Student: How does an antibody grip a surface where charged side chains, which like to stay in water, sit among hydrophobic patches that favor burial? The target is a polymerase beta nucleotidyltransferase domain-containing protein from an unclassified Fibrobacter.

Target sequence: MINIPEKLQQQIVQFAKKCELSRVVLFGSRARGTNRDRSDVDLAVFGKNVSDFQYMLEDEADSLLSFDVIDMGTVVSQKLKQNIEREGECLYAEV

Starting Fv: VH: QVQLVQSGAEVKKPGASVKVSCKAFGYTFTKYYLHWVRQAPGQGLEWVGWINPKNGDTNYAQKFQGRVTMTRDTSISTAYMELSRLRSDDTAVYYCARDSLVRGALAIWGQGTMVTVSS VL: DIQMTQSPSSVSASVGDRVTIACRASESIFNFLNWYQQRPGKAPQLLIYAADSLESGVPSRFSGSGSGTDFTLTINSLQPEDFATYYCQQNFRTPVTFGGGTKLEIK

Modelled complex:
């Protein structure tokens, strides 16, 4: 389930392309469909320019929601990887 | 059980088209991208492209632009790859393979479809 | 396009040997590197993802290492069932590209 506003989803995809990310995966309550209205948007991201992407989300997204961005190119626990694989939804993939 | 089942072998003449199917079982078809990868006899693996089954978006390797079309039918959880204007060097086994979210890898492969192009 | 160069193209080894296969990317792909095993007549099977992470069910004698441009697949204590061709694959940019393969022959 992708339980985020459609306009925000489109912006996330545009920012991912501009930052040349390889992949963006939504996870957490908004992927499970158990979110509250103000729940964070949890994103697992792949690529070189993750910090630029995070700044772009915070600076330019037309949303008051907070973003929790996990850089999957860093050390991430196996439990978190398994949880994202089970519940995640792909928002964008170049590859 | 998660699996991808492909259509049977095809024999075609140069200039024809072929359409290979890939039916998904045991998972939500629209959740994962599907890739197509081919392998000519005795040769390595060559990426053809991917399709996003959710919205139909595609990405093709430049070598196949203009000759390949990837489609899907979500009502029967099936992806298709059509390759036109076939030539002898298109002779290969064509695989569909399911992407993974976090692993970033092709974890599930179909059994392959042999396409033979000969006059 | 990111070119993936595998070496050697073939290797012959005995059961119990340690075998190392190299893969080099033409530009940094960070850790976005996968390894596949392909037995004769079969589809490829994922062995290692993210350079060094073993896929579920893969024996611990397989290991991967490297980051950036230089990567290695190692098979410790080679077994008869390891007779196969091994491919590296980058998953950082399209087009997705594979190495040329390394055919492992058991003496």
């Amino acid at each position: 389930m992708i339980n985020i506003p459609e306009k925000l989803q489109q912006q996330i995809v545009q920012f991912a392309k501009k930052c040349e990310l390889s992949r963006v995966v939504l996870f957490g309550s908004r992927a499970r469909g158990t979110n509250r209205d103000r729940s964070d948007v949890d994103l697992a991201v792949f690529g070189k320019n993750v910090s630029d992407f995070q700044y772009m989300l915070e600076d330019e997204a037309d949303s008051l929601l907070s973003f929790d961005v996990i850089d999957m190119g860093t050390v991430v626990s196996q439990k978190l990887k398994q949880n994202i694989e089970r519940e995640g939804e792909c928002l964008y993939a170049e590859v | 059980q998660v699996q991808l089942v492909q259509s049977g072998a095809e024999v075609k003449k140069p200039g024809a088209s072929v359409k290979v199917s890939c039916k998904a079982f045991g998972y939500t078809f629209t959740k994962y991208y599907l890739h197509w990868v081919r392998q000519a006899p005795g040769q390595g693996l060559e990426w053809v492209g991917w399709i996003n089954p959710k919205n139909g978006d595609t990405n093709y390797a430049q070598k196949f632009q203009g000759r390949v079309t990837m489609t899907r039918d979500t009502s029967i959880s099936t992806a298709y790859m059509e390759l036109s204007r076939l030539r002898s060097d298109d002779t290969a086994v064509y695989y569909c393979a399911r992407d993974s979210l976090v692993r970033g890898a092709l974890a599930i492969w179909g059994q392959g479809t042999m396409v033979t192009v000969s006059s | 396009d990111i070119q993936m160069t595998q070496s050697p193209s073939s290797v012959s080894a005995s059961v119990g040997d340690r075998v190392t296969i190299a893969c080099r990317a033409s530009e940094s792909i960070f850790n976005f590197l996968n390894w596949y095993q392909q037995r004769p007549g079969k589809a490829p099977q994922l062995l290692i993802y993210a350079a060094d992470s073993l896929e579920s069910g893969v024996p611990s004698r397989f290991s991967g290492s490297g980051s950036g441009t230089d990567f290695t697949l190692t098979i410790n204590s080679l077994q008869p069932e390891d007779f196969a061709t091994y491919y590296c694959q980058q998953n950082f940019r399209t087009p997705v590209t594979f190495g040329g393969g390394t055919k492992l022959e058991i003496k």

Tutor: It has to cover the nonpolar patches without stranding polar groups. All structures and binding changes here are computed predictions, not laboratory measurements. Numbering is sequential along each chain; antibody residues carry VH or VL, and the rest are the target's.

Student: Is predicted binding worse or better with VH R103S?

Tutor: The prediction is much better, and this becomes the baseline. In CDR-H3, VH Arg103 forms a salt bridge with Glu85, whereas serine only grazes Arg23 and Phe46. VH Tyr32 now hydrogen-bonds to Glu85 and VH Lys54 pairs with Glu89, although contacts with Arg23, Gly88 and Cys90 are lost. Removing the long arginine may let neighboring loops settle more favorably.

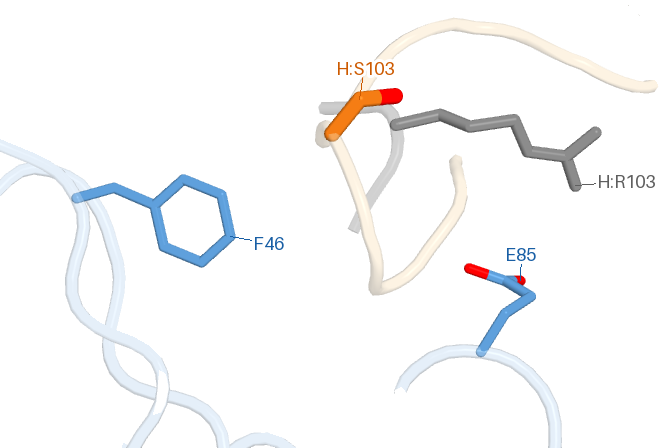
VH R103S near Phe46 and Glu85, with the old side chain gray, the new one orange and target residues blue. Here and below, any dashes link polar atoms that lie close in one sampled model; only those that persist from model to model count as bonds in the text.

Student: Should VL T94A go into the affinity-maturation round?

Tutor: Yes; it is predicted to boost binding, so it joins the baseline. This CDR-L3 position gives up its side-chain hydrogen bond to Glu94 and its contact with Val95, but keeps its backbone bond and packing with Glu94. VH Trp50 now reaches Val95, VH Asn59 the Glu94 backbone, and VH Tyr33 Cys90. The smaller residue probably lets VH approach more closely.

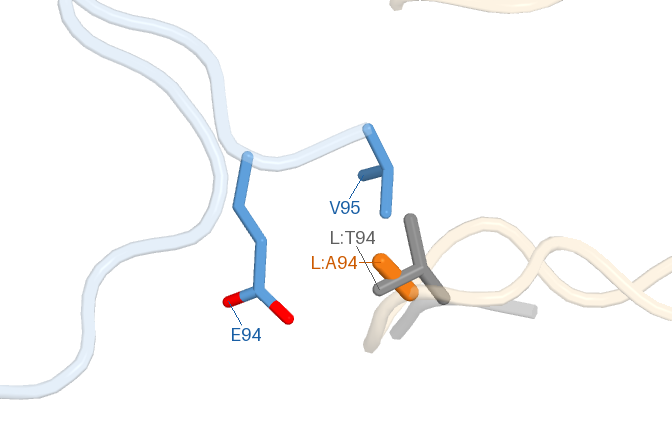
VL T94A beside target Glu94 and Val95.

Student: What happens to binding if we go with VH Y32F?

Tutor: Nothing really; the prediction is roughly unchanged, and the baseline stays. Without its hydroxyl, this CDR-H1 ring cannot hydrogen-bond to Glu85. VH Ser100 bonds to that glutamate instead, which may compensate.

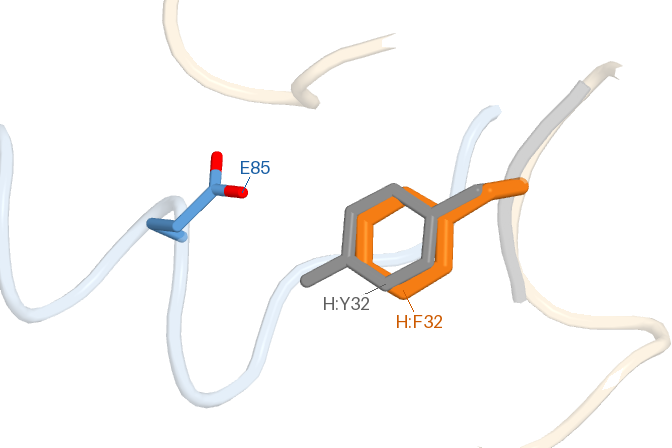
VH Y32F beside target Glu85.

Student: Sort VH G104D into one of three bins: stronger binder, weaker binder, or no change.

Tutor: Weaker binder, by a large predicted margin, so glycine stays. VH Gly104 in CDR-H3 lies just within reach of Arg23. The variant cannot be placed reliably on the target, leaving no new contacts to interpret. The loop may need glycine's small size or backbone freedom.

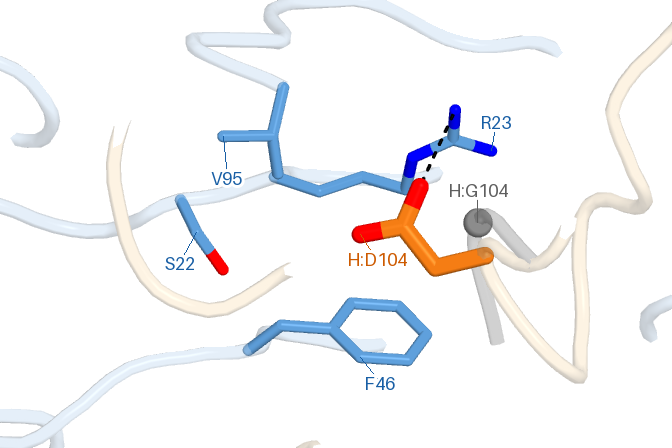
VH G104D with target Ser22, Arg23, Phe46 and Val95.

Student: Is binding worse or better with VL N91Y?

Tutor: Worse in the prediction, so it is left out. VL Asn91 in CDR-L3 rests against Val95, while tyrosine only skims Ser22, Phe46 and Val95. Some packing appears elsewhere, but VH Tyr32 loses Glu85 and VH Lys54 loses Glu89, suggesting that the ring shifts the interface.

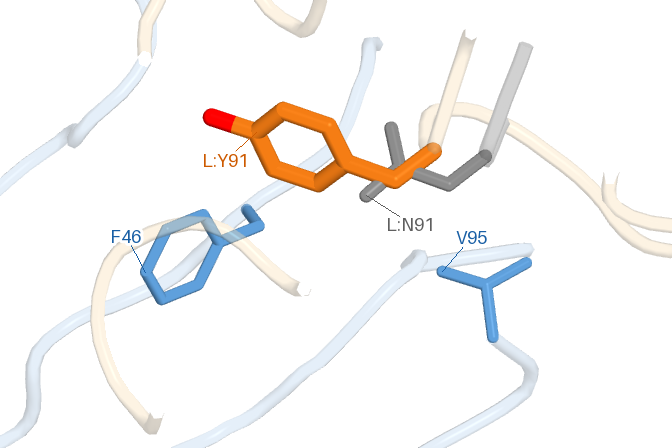
VL N91Y near target Phe46 and Val95.

Student: Should VH S100L be carried into maturation?

Tutor: No; it is expected to undermine binding severely. The backbone of VH Ser100 in CDR-H3 hydrogen-bonds to Arg23. Leucine instead leans on Glu85, leaving the Arg23 bond to VH Leu101, and the bonds from VH Tyr32 to Glu85 and VL Phe92 to Ser22 disappear. Covering a carboxylate with hydrocarbon is probably costly.

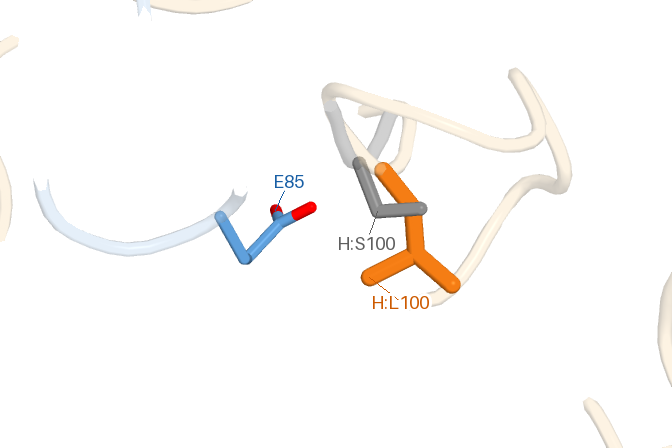
VH S100L beside target Glu85.

Student: What happens if we go with VH L101F/V102E?

Tutor: Predicted binding gets much weaker, and neither replacement is kept. In the baseline, VH Leu101 lies against Glu85, Gly88 and Cys90, VH Val102 meets Lys81, and both CDR-H3 residues bond to Glu85 through their backbones. The variant has no dependable bound arrangement. The ring may crowd the site, or the new acid may repel Glu85, but their effects cannot be separated.

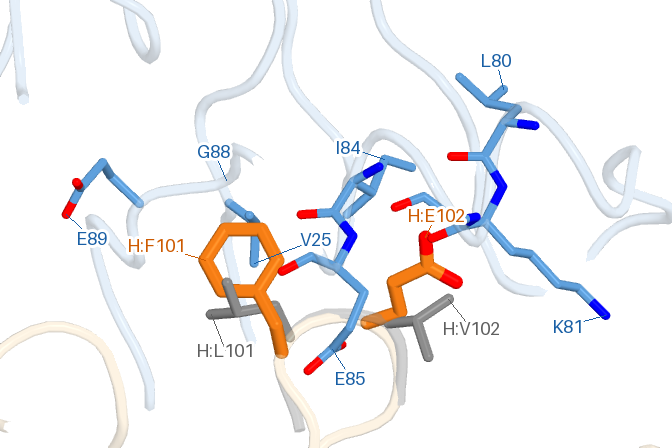
VH L101F/V102E laid onto the earlier baseline's pose, with target Val25, Leu80, Lys81, Gln82, Ile84, Glu85, Gly88 and Glu89.

Student: Which bin suits VH S100W: stronger, weaker or no change?

Tutor: A far weaker predicted binder, so serine stays. Like leucine, tryptophan trades this position's Arg23 bond for packing against Glu85, and extra contacts from VH Val102 do not rescue it. Bulk beside the glutamate looks like the shared problem.

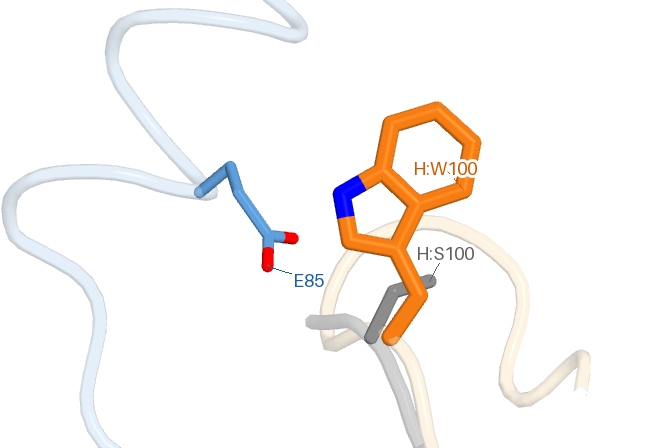
VH S100W beside target Glu85.

Student: Is binding worse or better with VH L34M/VL F92L?

Tutor: Better, as computed, and both enter the baseline. VH position 34 in CDR-H1 makes no consistent target contact with either side chain. In CDR-L3, VL Leu92 keeps the backbone bond to Ser22 and adds packing against Gly47. Meanwhile VL Arg93 loses its bond to the Glu20 backbone and comes near Lys48, another positive charge. Leucine may fit better than the ring, but methionine could help indirectly, so the credit belongs to the pair.

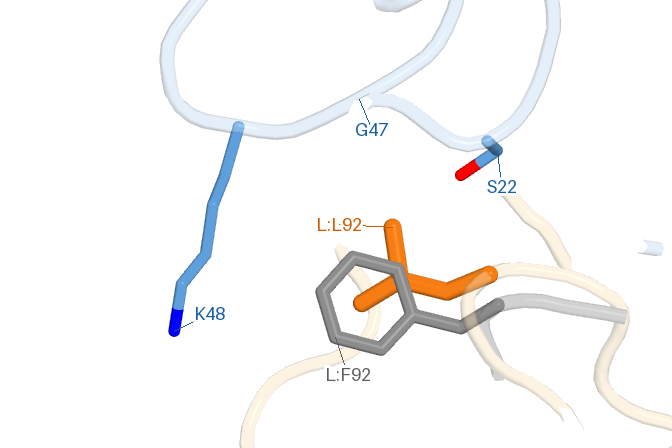
VL F92L with target Ser22, Gly47 and Lys48.

Student: Does VL F30I belong in the maturation round?

Tutor: Yes; modelled binding improves, and the baseline takes it. In CDR-L1, phenylalanine contacts Lys48, while isoleucine reaches both Lys48 and Gly73. VL Asn31 gains a hydrogen bond to the Met72 backbone, VL Phe32 settles against Met72, and VH Val102 adds packing with Glu85. The compact, branched side chain seems to let CDR-L1 nestle against the target's loops.

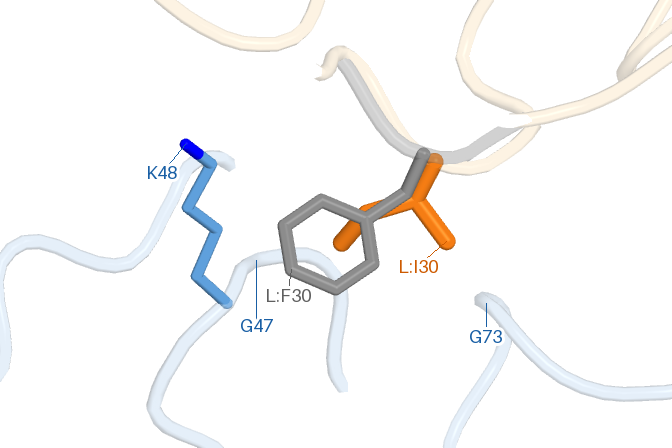
VL F30I with target Gly47, Lys48 and Gly73.

Student: What does VH L101S do to binding?

Tutor: Very little in the prediction, and the baseline keeps leucine. VH Leu101 covers Val25, Glu85, Gly88 and Cys90. Serine retains only the Gly88 packing and the backbone bond to Glu85, but adds a hydrogen bond to the Gly88 backbone. That polar contact may repay the lost hydrophobic burial.

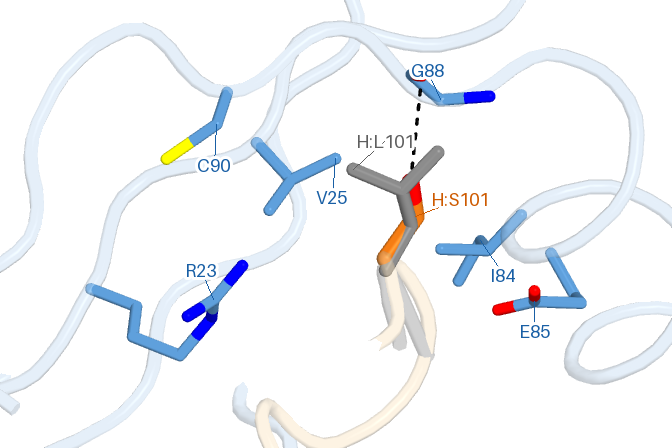
VH L101S among target Arg23, Val25, Ile84, Glu85, Gly88 and Cys90.

Student: Where does VH V102D sort: stronger, weaker or unchanged?

Tutor: Much weaker, by prediction, so valine remains. VH Val102 sits against the helix at Lys81, Ile84 and Glu85, with its backbone bonded to Glu85. Aspartate holds no lasting contact at all. A carboxylate is probably unwelcome between nonpolar Ile84 and acidic Glu85, which also fits the earlier variant with glutamate here.

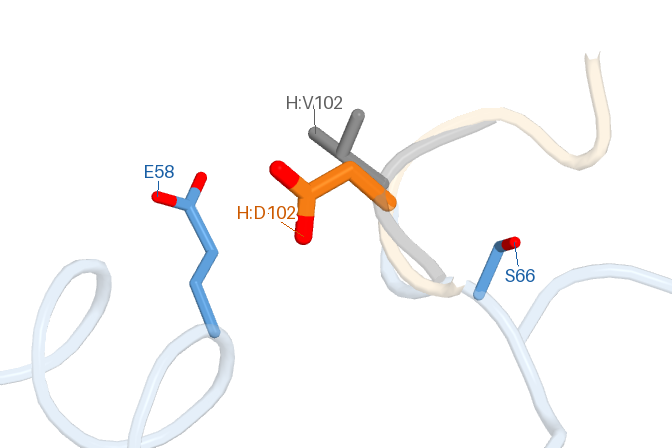
VH V102D, with the old binder laid onto the new pose and target Glu58 and Ser66 drawn.

Student: Is binding worse or better with VH G104H?

Tutor: It is predicted to be worse, and glycine is retained. Where glycine merely brushes Arg23, histidine presses against Arg23, Phe46 and Val95. Yet VH Leu101 loses Cys90, VL Ile30 loses Gly73, and VL Asn31 loses its Met72 bond. Filling this space may prop the rest of the interface open, and as with aspartate, adding a side chain here seems to cost more than it earns.

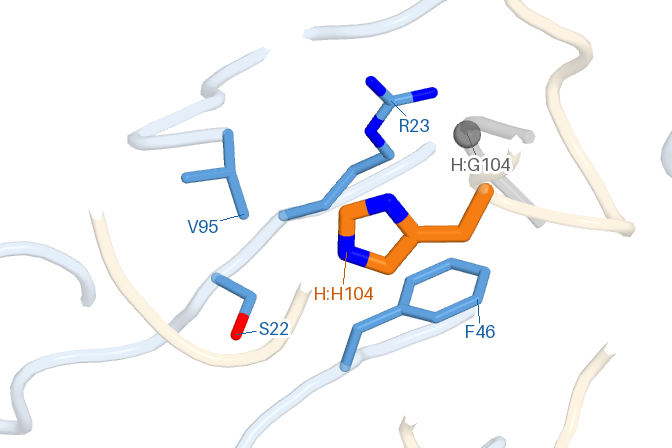
VH G104H with target Ser22, Arg23, Phe46 and Val95.

Student: On the current baseline, should VH Y32F go into maturation?

Tutor: Optional; computed binding again seems unaffected, so tyrosine stays. The hydrogen bond to Glu85 goes, leaving only a glancing contact, and this time VH Arg98 forms a salt bridge with the glutamate. Glu85 appears to accept different polar partners.

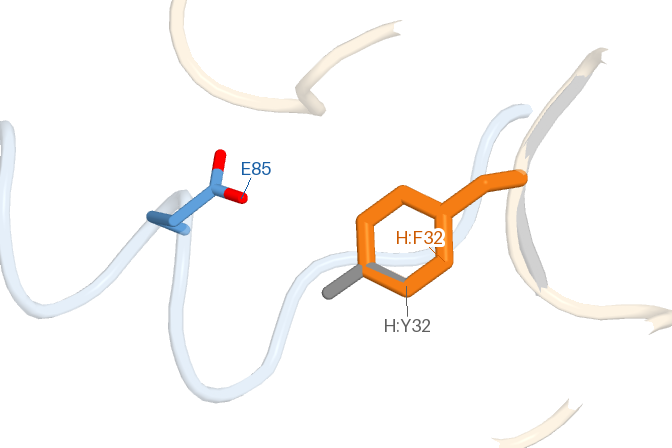
VH Y32F next to target Glu85.

Student: What happens to binding with VL Y49D/N91S?

Tutor: It is expected to get weaker, and both are set aside. Framework residue VL Tyr49 grazes Lys81, whereas aspartate has no stable contact. Serine at VL position 91 scarcely reaches Val95, where asparagine packs. Despite gains elsewhere, VH Ser100 loses Arg23, VH Leu101 loses Cys90, and VL Asn31 loses Met72. Either replacement could be responsible.

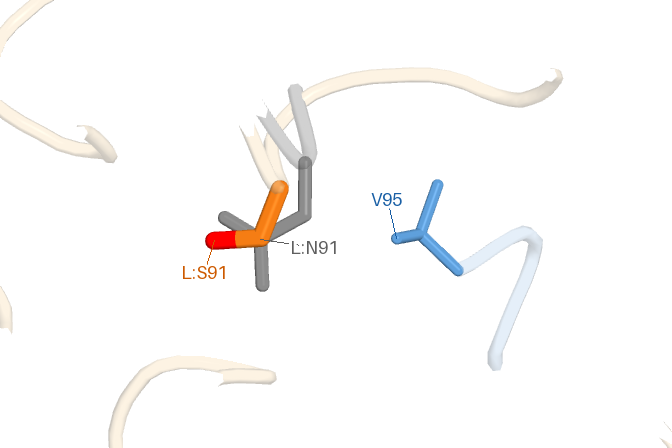
VL N91S beside target Val95.

Student: Is VH Y32H/V102W a stronger binder, a weaker binder, or no different?

Tutor: A much weaker predicted binder, so the baseline holds. Histidine gives up tyrosine's bond to Glu85, though VH Arg98 and VH Ser100 step in. Tryptophan keeps Lys81, Ile84 and the backbone bond to Glu85, and extends to Met72 and Val76. However, VH Ser100 loses Arg23, VH Leu101 loses Cys90, and VL Ile30 loses Gly73. The large ring may displace its neighbors, but neither replacement is tested alone.

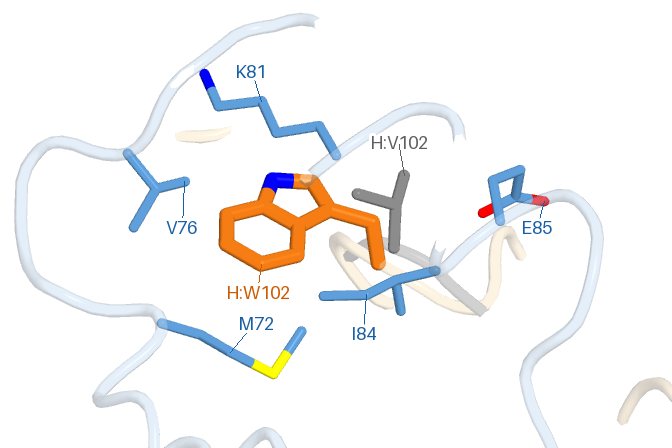
VH V102W with target Met72, Val76, Lys81, Ile84 and Glu85.

Student: Is binding worse or better with VL N31F?

Tutor: Far worse in the prediction, so asparagine stays. VL Asn31 in CDR-L1 bonds to the Met72 backbone and touches Gly73. Phenylalanine still touches Gly73, but its ring cannot supply that bond. VL Phe32 also loses Met72 and Gly73, and VL Leu92 its bond to Ser22. This stretch of target backbone seems to prefer a small polar partner.

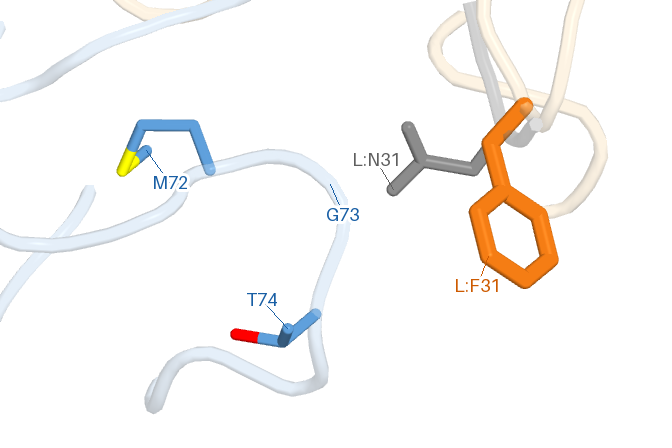
VL N31F with target Met72, Gly73 and Thr74.

Student: Which design ranks highest overall?

Tutor: The one carrying VH L34M/R103S and VL F30I/F92L/T94A. Its predicted binding is far better than that of the starting Fv, and its interface is modelled with confidence.

Final Fv: VH: QVQLVQSGAEVKKPGASVKVSCKAFGYTFTKYYMHWVRQAPGQGLEWVGWINPKNGDTNYAQKFQGRVTMTRDTSISTAYMELSRLRSDDTAVYYCARDSLVSGALAIWGQGTMVTVSS VL: DIQMTQSPSSVSASVGDRVTIACRASESIINFLNWYQQRPGKAPQLLIYAADSLESGVPSRFSGSGSGTDFTLTINSLQPEDFATYYCQQNLRAPVTFGGGTKLEIK

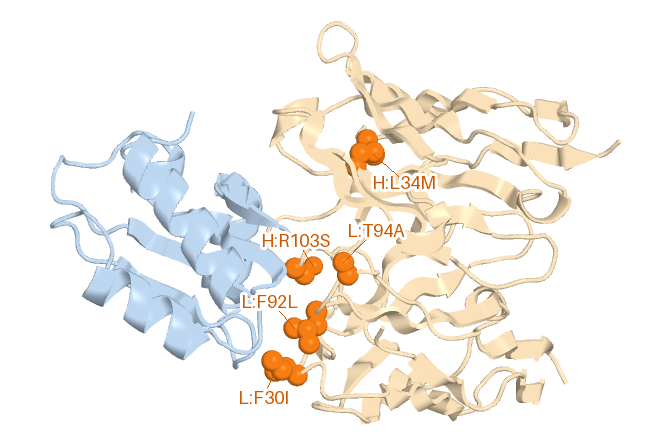
The final complex, with the target pale blue, the binder pale orange and side chains that differ from the start as orange spheres.

Student: So what does this target want from a binder?

Tutor: The predictions favor a CDR-H3 that holds Glu85 through the backbones of VH positions 101 and 102, with a modest hydrophobic side chain, VH Val102, against Lys81 and Ile84. Small residues suit VH positions 100, 103 and 104. VH position 101 accepts leucine or serine, and VH position 32 tyrosine or phenylalanine.

In VL, they favor compact isoleucine at position 30, hydrogen-bonding asparagine at 31 and asparagine at 91. VL Ala94 appears to leave room for VH Trp50 and VH Asn59 around Glu94 and Val95. Salt bridges from VH Lys54 to Glu89, VL Glu27 to Lys48 and VL Arg93 to Glu20 round out the modelled interface, though no variant tests them directly.

They disfavor acids at VH positions 102 and 104, and bulky side chains at VH positions 100 and 104 or VL positions 31 and 91. On this surface, a replacement needs judging by the contacts its neighbors gain or lose as much as by its own.